Designing a small binder against an edge strand of a Pseudomonas acyl-CoA thioester hydrolase

The surface this binder covers is an exposed beta strand of a Pseudomonas acyl-CoA thioester hydrolase, along with nearby loops and part of a helix. The binder is an 84-residue miniprotein. Every structure and binding outcome here is computed rather than measured.

Target sequence: MPRHDPIHLLQSSYAFVASVATRYGDLDPQAHINNVAVASIYEEGRSQFLHWLVENAEQTLEPPNRMIAQVTINYISQLYYPSMLTVAASILQIGRSSYRIGQAIFQDGQCCGLCETVVVHSDRQRNMEISASWRKTLLKAAMQH

Starting binder sequence: GEYTQTIRFFPDGDTLTIIVIDEDDYGELTYTFTFERIGDADDDDDDDGWLAMRNWRLVNPTSNDPNFDPAFDSSAYDFIPLFS

Co-folded model of the target and the binder:
Amino acid sequence: MPRHDPIHLLQSSYAFVASVATRYGDLDPQAHINNVAVASIYEEGRSQFLHWLVENAEQTLEPPNRMIAQVTINYISQLYYPSMLTVAASILQIGRSSYRIGQAIFQDGQCCGLCETVVVHSDRQRNMEISASWRKTLLKAAMQH
Amino acid sequence: GEYTQTIRFFPDGDTLTIIVIDEDDYGELTYTFTFERIGDADDDDDDDGWLAMRNWRLVNPTSNDPNFDPAFDSSAYDFIPLFS
Repeated sequence: MPRHDPIHLLQSSYAFVASVATRYGDLDPQAHINNVAVASIYEEGRSQFLHWLVENAEQTLEPPNRMIAQVTINYISQLYYPSMLTVAASILQIGRSSYRIGQAIFQDGQCCGLCETVVVHSDRQRNMEISASWRKTLLKAAMQH
Repeated sequence: GEYTQTIRFFPDGDTLTIIVIDEDDYGELTYTFTFERIGDADDDDDDDGWLAMRNWRLVNPTSNDPNFDPAFDSSAYDFIPLFS
């Protein structure tokens, strides 16, 4: 079996893209973007994606009681400076109280990494059902195919 | 080769457990960080933010990594912002 689902390696599979510049200060001694900086690049792209989702919702309210349950980062190949990265994002799964965001980083047209984030609707005591309105918004950003 | 890091967050009242799993072609290492919230529910010294790093103290770090030194692993606090 392939290590990664091929659809995740294609930018065209994703509903949203953000542009994120690499920074000189994020280089490690081998002149690659260090892994802490890679994680922050995903966070920036994820924040832009969620902001875009809210802007496209009929309601202007962010869903309350959201928290991240899990983040998984696959480091496939190195990122360099200078570079203008494309950080793609889509919704991969929507459960009753949770959803999974898939992201990919593209550098010069090549997928250099993947990230999956599980978001749970919870007040830190119990899981809460995703509202019908928010579910509709998430479905509009689902990964195609 | 490729490298995968998985970070899982388990909040339970005044306790936050963060499990980090690092995996590559040679194996898998697991780090478990237990944080306790600093202070009392009646204490108004907090500026804001349930997740602010100043509100959490690492109390029980463990790992199967033979090089792990819990006395010097301040990097565990870097995972708390990812939870929000």

At the start, the binder's first strand runs antiparallel to the target strand spanning Met67 to Tyr75. Binder Tyr3, Gln5, Ile7 and Phe9 form backbone hydrogen bonds with target Tyr75, Ile73, Val71 and Ala69, respectively. Binder Glu2 and Asp25 form salt bridges with target Arg3, binder Trp50 rests against target Arg124, and Phe83 in the binder's helix meets target Met67 and Ile68. Each candidate is built from and compared with the baseline, meaning the best design so far.

The first candidate combines T4W, Q5F and T6Y, which badly hurt predicted binding. In the baseline, binder Thr4 and Thr6 hydrogen bond to target Asn74 and Thr72, on either side of the backbone pairing made by Gln5. With all three aromatic, no reliable binding arrangement emerges. The rings may be too bulky for this polar stretch, though their individual effects cannot be separated.

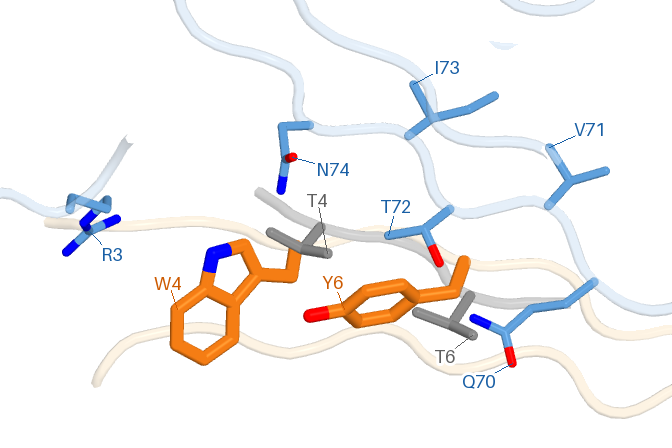
T4W and T6Y are overlaid on the earlier pose near target Gln70, Thr72 and Asn74, with old side chains gray, new ones orange and target residues blue. Only one of the repeated predictions is pictured each time, with dashes for its possible hydrogen bonds; a bond that most other predictions lack is treated as absent in the text.

Following I7H and R8P, the modelled complex is far less stable. Binder His7 keeps the backbone bond to target Val71, but Pro8 only grazes target Gln70, which Arg8 both lay against and hydrogen bonded. The binder shifts, gaining contacts at target Asn35 and Tyr75 while its Phe83 leaves target Met67. Proline lacks a backbone NH and fits poorly within strands, making it a plausible culprit.

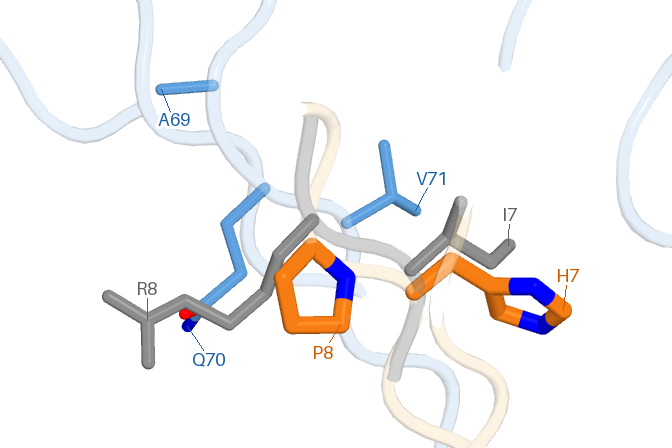
I7H and R8P are shown beside target Ala69, Gln70 and Val71.

Once F79Y, L82M and F83V are in place, the binder is predicted to bind more tightly. All three sit in its helix. Met82 settles against target Val71, whereas Leu82 only brushed target Ile68. Val83 gives up the side-chain contact with Ile68 but keeps the backbone bond to it and the contact with target Met67. Position 79 has no consistent contact either way. Flexible methionine beside a smaller neighbor may fit this hydrophobic patch better. All three carry forward into the new baseline, where binder Phe9 also lies against target Ala69 and binder Asp47 forms a salt bridge with target Arg124.

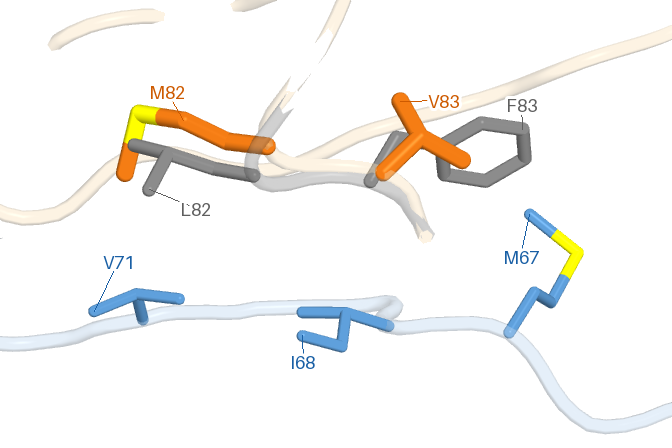
F83V and L82M are shown with target Met67, Ile68 and Val71.

Were the binder to take on T4M and I7V, the expected result would be a large loss of binding. Binder Met4 lies across target Thr72 and Asn74 but loses the hydrogen bond Thr4 made to Asn74. Val7 still pairs with target Val71. Elsewhere, the salt bridge from binder Glu2 to target Arg3 disappears, as do contacts with target Ala69 and Arg124. Nonpolar contact seems a poor trade for the threonine hydroxyl, although shortening Ile7 could also contribute.

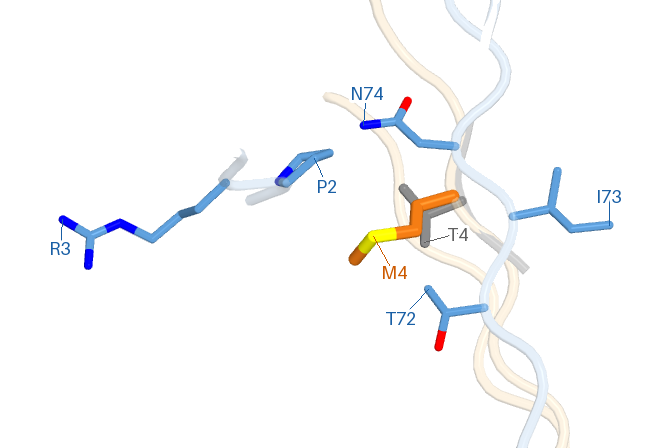
T4M is shown near target Thr72, Ile73 and Asn74.

With Q5Y and F9Y, predicted affinity falls sharply. Both binder residues keep their backbone pairing, and Tyr9 touches target Ile68 and Ala69 just as Phe9 does. Binder Tyr3 gains a hydrogen bond to target Asn35, while binder Val83 loses its backbone bond to Ile68. These modest changes do not explain so large a drop.

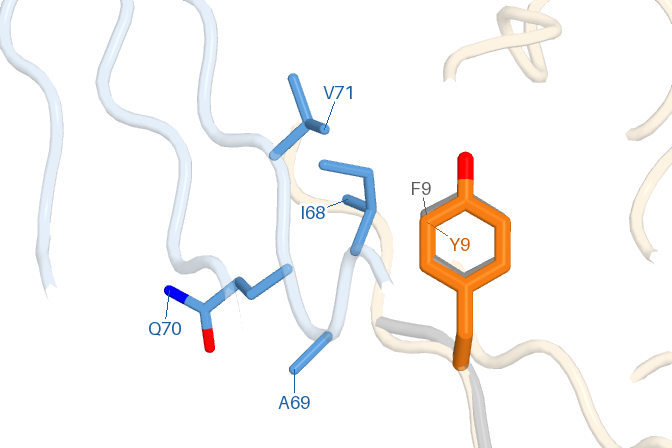
F9Y is shown alongside target Ile68 through Val71.

In silico, the affinity of the candidate with Y3I and R8Q is on par with the baseline. Binder Ile3 preserves the backbone bond and side-chain contact with target Tyr75, and Gln8 lies against and hydrogen bonds to target Gln70 as Arg8 does. This suggests that position 3 needs no ring and position 8 no positive charge. With no gain, neither substitution is kept.

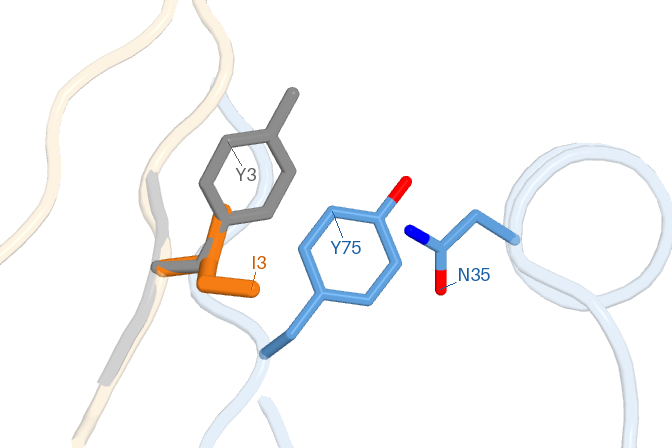
Y3I is shown with target Asn35 and Tyr75.

The next candidate pairs D25S with V83Q, which hurts predicted binding. In a binder loop, Ser25 cannot replace the salt bridge from Asp25 to target Arg3. In the helix, Gln83 loses the hold Val83 has on target Met67 and Ile68, and only skims them and nearby Glu43 and Arg66. Either the missing charge or a polar amide on a greasy patch could be responsible.

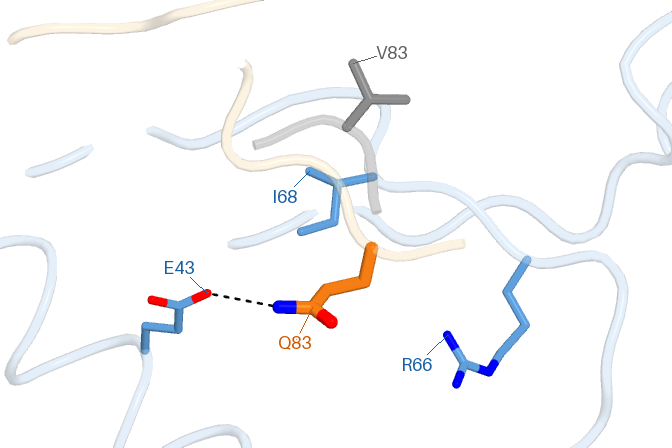
V83Q is shown near target Glu43, Arg66 and Ile68, with the old binder overlaid on the new pose.

Following Y3R and P11Q, the complex is predicted to be less stable. Binder Arg3 retains the contacts with target Tyr75, but Gln11 lies against target Arg124, whereas Pro11 lay against target Met67. Binder Trp50 loses Arg124 and Val83 loses its backbone bond to target Ile68. New contacts, including a salt bridge from binder Asp44 to Arg124, apparently do not compensate for the rearrangement.

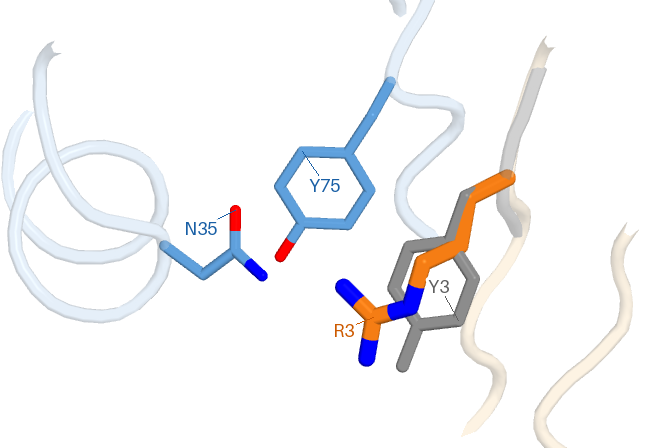
Y3R is shown next to target Asn35 and Tyr75.

Once E2Q, I7Y and F9N are in place, the binder is expected to bind much more loosely. Neutral Gln2 loses the salt bridge to target Arg3 and the hydrogen bond to target His4. Binder Tyr7 keeps its backbone pairing, while Asn9 trades the ring's contact with target Ile68 and Ala69 for a hydrogen bond to the Ile68 backbone. The binder's helix picks up target Val36 and Ala39, but Val83 lets go of Met67 and Ile68. Weakening both ends of the strand probably accounts for much of the loss.

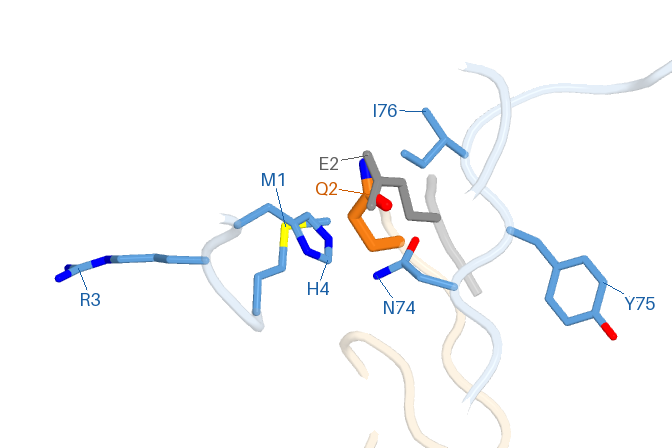
E2Q is shown among target Arg3, His4, Tyr75 and Ile76.

Were the binder to take on P11L, D25Q and D47R, the predicted result would be weaker binding. Binder Gln25 and Arg47 give up the aspartates' salt bridges to target Arg3 and Arg124, respectively. Leu11 moves from target Met67 to Arg124, and the contacts of binder Trp50 and Val83 fall away. Polar glutamine and nonpolar leucine at position 11 accompany similar rearrangements, hinting that proline's shape matters there.

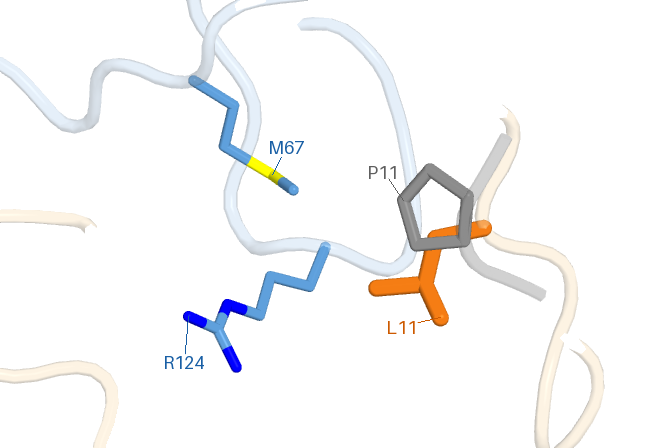
P11L is shown with target Met67 and Arg124.

With E2A, F9P and V83E, computed affinity drops steeply, and no dependable docked arrangement is found. Binder Ala2 has no charge to offer target Arg3. Pro9 has neither a ring to cover target Ile68 nor a backbone NH to donate to Ala69. Glu83 brings a charge to the position that contacts hydrophobic target Met67. Any of these could be damaging.

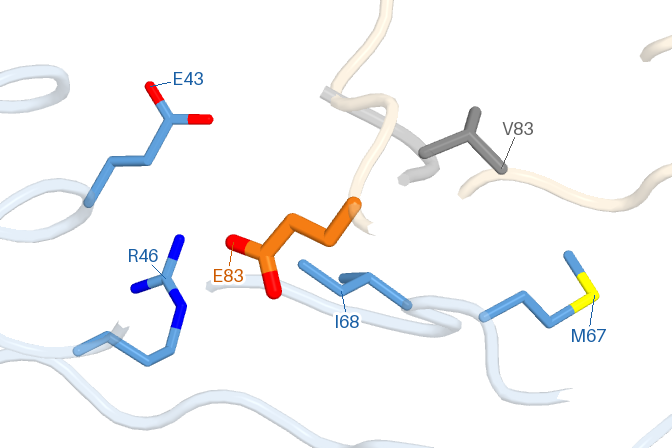
V83E is overlaid on the earlier pose near target Glu43, Arg46, Met67 and Ile68.

In silico, Y3F, T6V and D47N leave affinity level with the baseline, and they are not kept. Binder Phe3 holds target Tyr75 without the tyrosine hydroxyl. Val6, shaped much like threonine, stays against target Gln70 and replaces the hydrogen bond to Thr72 with nonpolar contact. Asn47 drops the salt bridge to target Arg124, and binder Val83 slips off target Met67. These losses appear tolerable, at least in this combination.

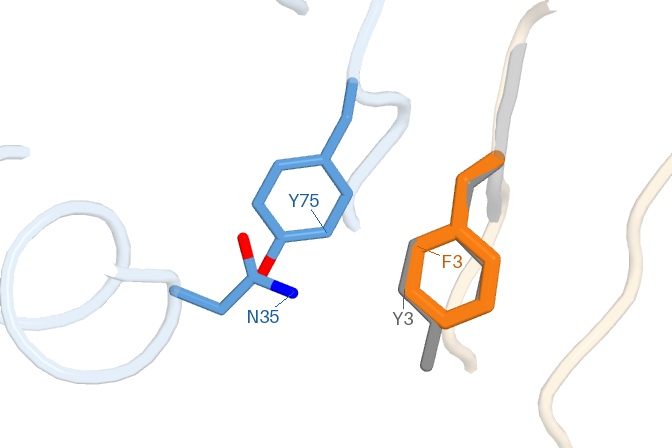
Y3F is shown beside target Asn35 and Tyr75.

The next candidate carries Y3N, I7E and R8I, which hurt predicted binding. Binder Asn3 and Glu7 maintain their pairing with target Tyr75 and Val71, and Asn3 still touches Tyr75. Ile8 lies against target Gln70 but cannot hydrogen bond through its side chain, and binder Val83 loses target Met67 and Ile68. The missing hydrogen bond may matter, as may replacing hydrophobic residues with polar ones at positions 3 and 7.

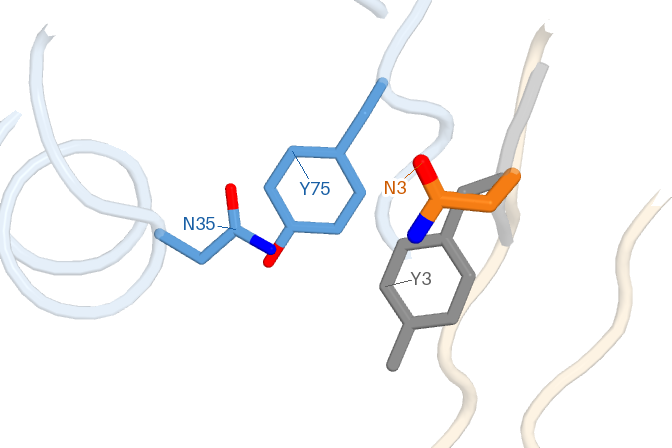
Y3N is shown with target Asn35 and Tyr75.

Following Y3W and V83I, the modelled complex is more stable. Binder Trp3 keeps the backbone bond and side-chain contact with target Tyr75, and its larger ring system also reaches Asn35 in a target helix. Ile83 makes the same contacts as Val83 with target Met67 and Ile68. The tryptophan's added coverage is the more visible explanation, but isoleucine's extra carbon may help too. Both substitutions join the baseline.

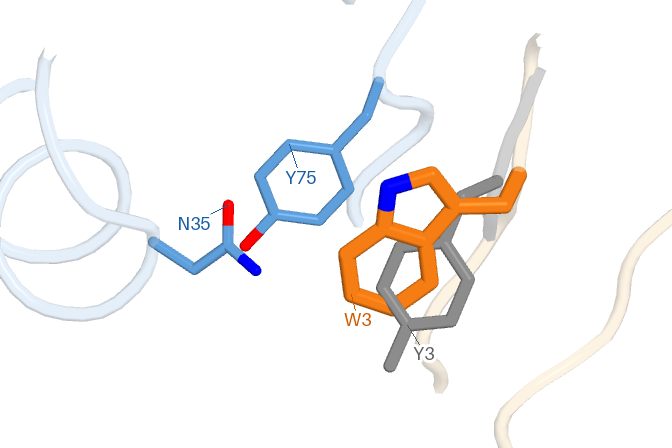
Y3W is shown alongside target Asn35 and Tyr75.

Once E2D, F9A and M82I are in place, the binder is predicted to bind more loosely. Binder Asp2 preserves the glutamate's contacts and adds a backbone hydrogen bond to target Arg3. Ile82 keeps target Val71 and adds Ala39. Ala9, however, retains only backbone pairing, losing the ring's coverage of target Ile68 and Ala69. Binder Ile83 shifts from Met67 onto Ile68 and loses its backbone bond. Removing the phenylalanine ring looks the likeliest cause.

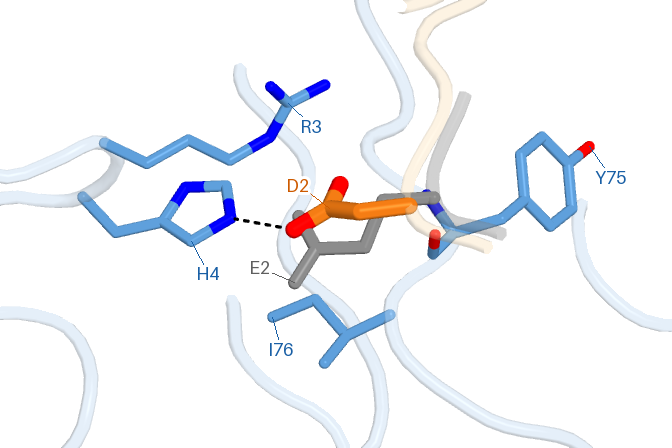
E2D is shown near target Arg3, His4 and Ile76.

Were the binder to take on T30V, D43P and M53A, the expected result would be essentially unchanged binding. Position 30 is in the binder's third strand, and 43 and 53 are in loops. None engages the target consistently before or after, which fits the outcome. The baseline stands.

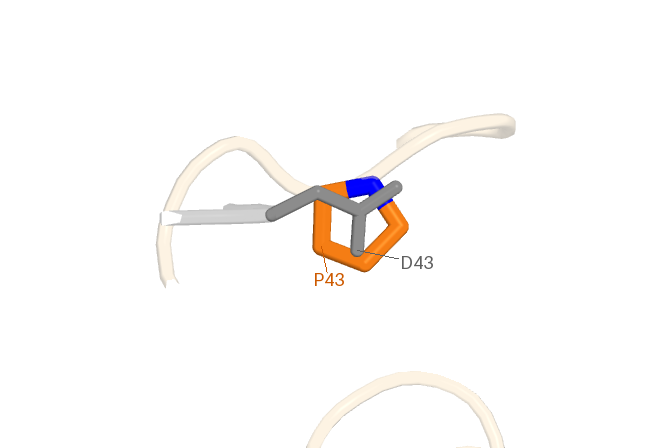
D43P is shown with no target residue close enough to draw.

With P81S, M82Q and I83L, predicted affinity decreases. Binder position 81 has no lasting target contact either way. Gln82 abandons target Val71 and merely brushes Val36 and Ala39. Leu83 touches target Ile68 but loses the backbone bond to it and the contact with Met67. A polar side chain at 82 and a differently branched one at 83 may both seat the helix less well.

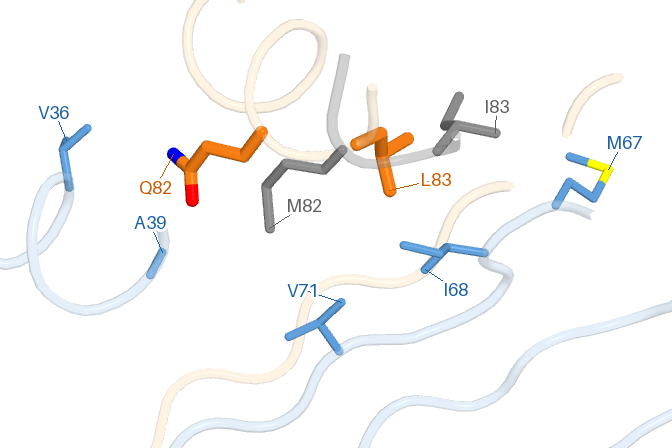
I83L and M82Q are shown among target Ala39, Met67, Ile68 and Val71.

In silico, D46E and D48F put affinity far below the baseline. Neither original aspartate in this binder loop contacts the target steadily. Glu46 does not either, and Phe48 only grazes target Arg124. Yet binder Trp50 loses Arg124, Met82 loses target Val71, and Ile83 loses its backbone bond to target Ile68. The effect seems indirect, perhaps through a change in the loop's shape.

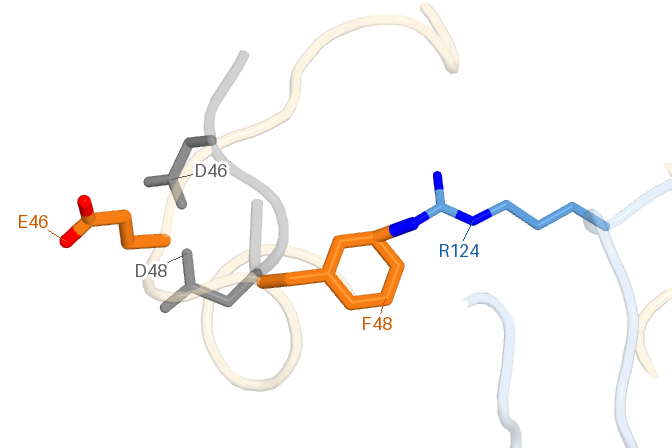
D48F and D46E are shown with target Arg124.

The next candidate combines D46E with M82Q, which hurts predicted binding. Binder Glu46 again makes no consistent contact, and Gln82 exchanges methionine's contact with target Val71 for glancing ones with Ala39 and Ile68. Both candidates containing Gln82 lose Val71 and fare worse, supporting a preference for a nonpolar residue there. Still, D46E also appears only in weaker candidates and cannot be cleared.

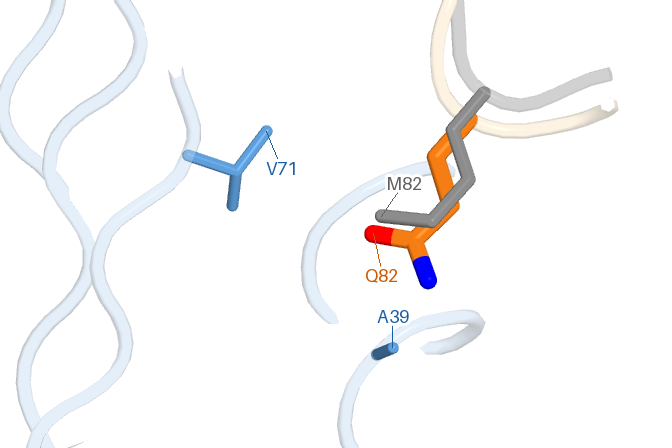
M82Q is shown beside target Ala39 and Val71.

The best design overall is the baseline established by Y3W and V83I. It differs from the start by Y3W, F79Y, L82M and F83I, and is predicted to bind better, with a confidently modelled interface.

Final binder sequence: GEWTQTIRFFPDGDTLTIIVIDEDDYGELTYTFTFERIGDADDDDDDDGWLAMRNWRLVNPTSNDPNFDPAFDSSAYDYIPMIS

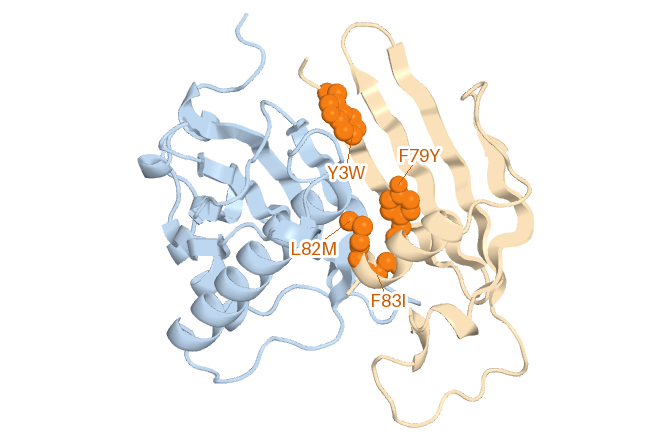
The final complex is shown with the target pale blue, the binder pale orange and the side chains that differ from the start as orange spheres.

For this target, the predictions favor a binder strand whose positions 3, 5, 7 and 9 pair with target Tyr75, Ile73, Val71 and Ala69. Pairing alone is not enough, since many weaker candidates retain it. Binder position 3 suits a hydrophobic side chain, with tryptophan covering both target Tyr75 and Asn35. Position 9 suits phenylalanine over target Ile68 and Ala69, and position 11 proline against Met67. Along the strand's polar stretch, the favored residues are threonine at 4 for target Asn74, compact threonine or valine at 6, and arginine or glutamine at 8 to hydrogen bond with target Gln70. Gln5 and Ile7 are best retained, as every candidate changing either does worse.

Around that strand, the predictions favor acidic residues at binder positions 2 and 25 for target Arg3, Trp50 against target Arg124, methionine at 82 against target Val71, and isoleucine or valine at 83 beside target Met67 and Ile68. They disfavor proline at 8 or 9, a run of aromatics at 4 through 6, polar residues at 82 or 83, and changing Asp46 and Asp48 together. Because every candidate combines substitutions, these preferences for individual positions remain inferences.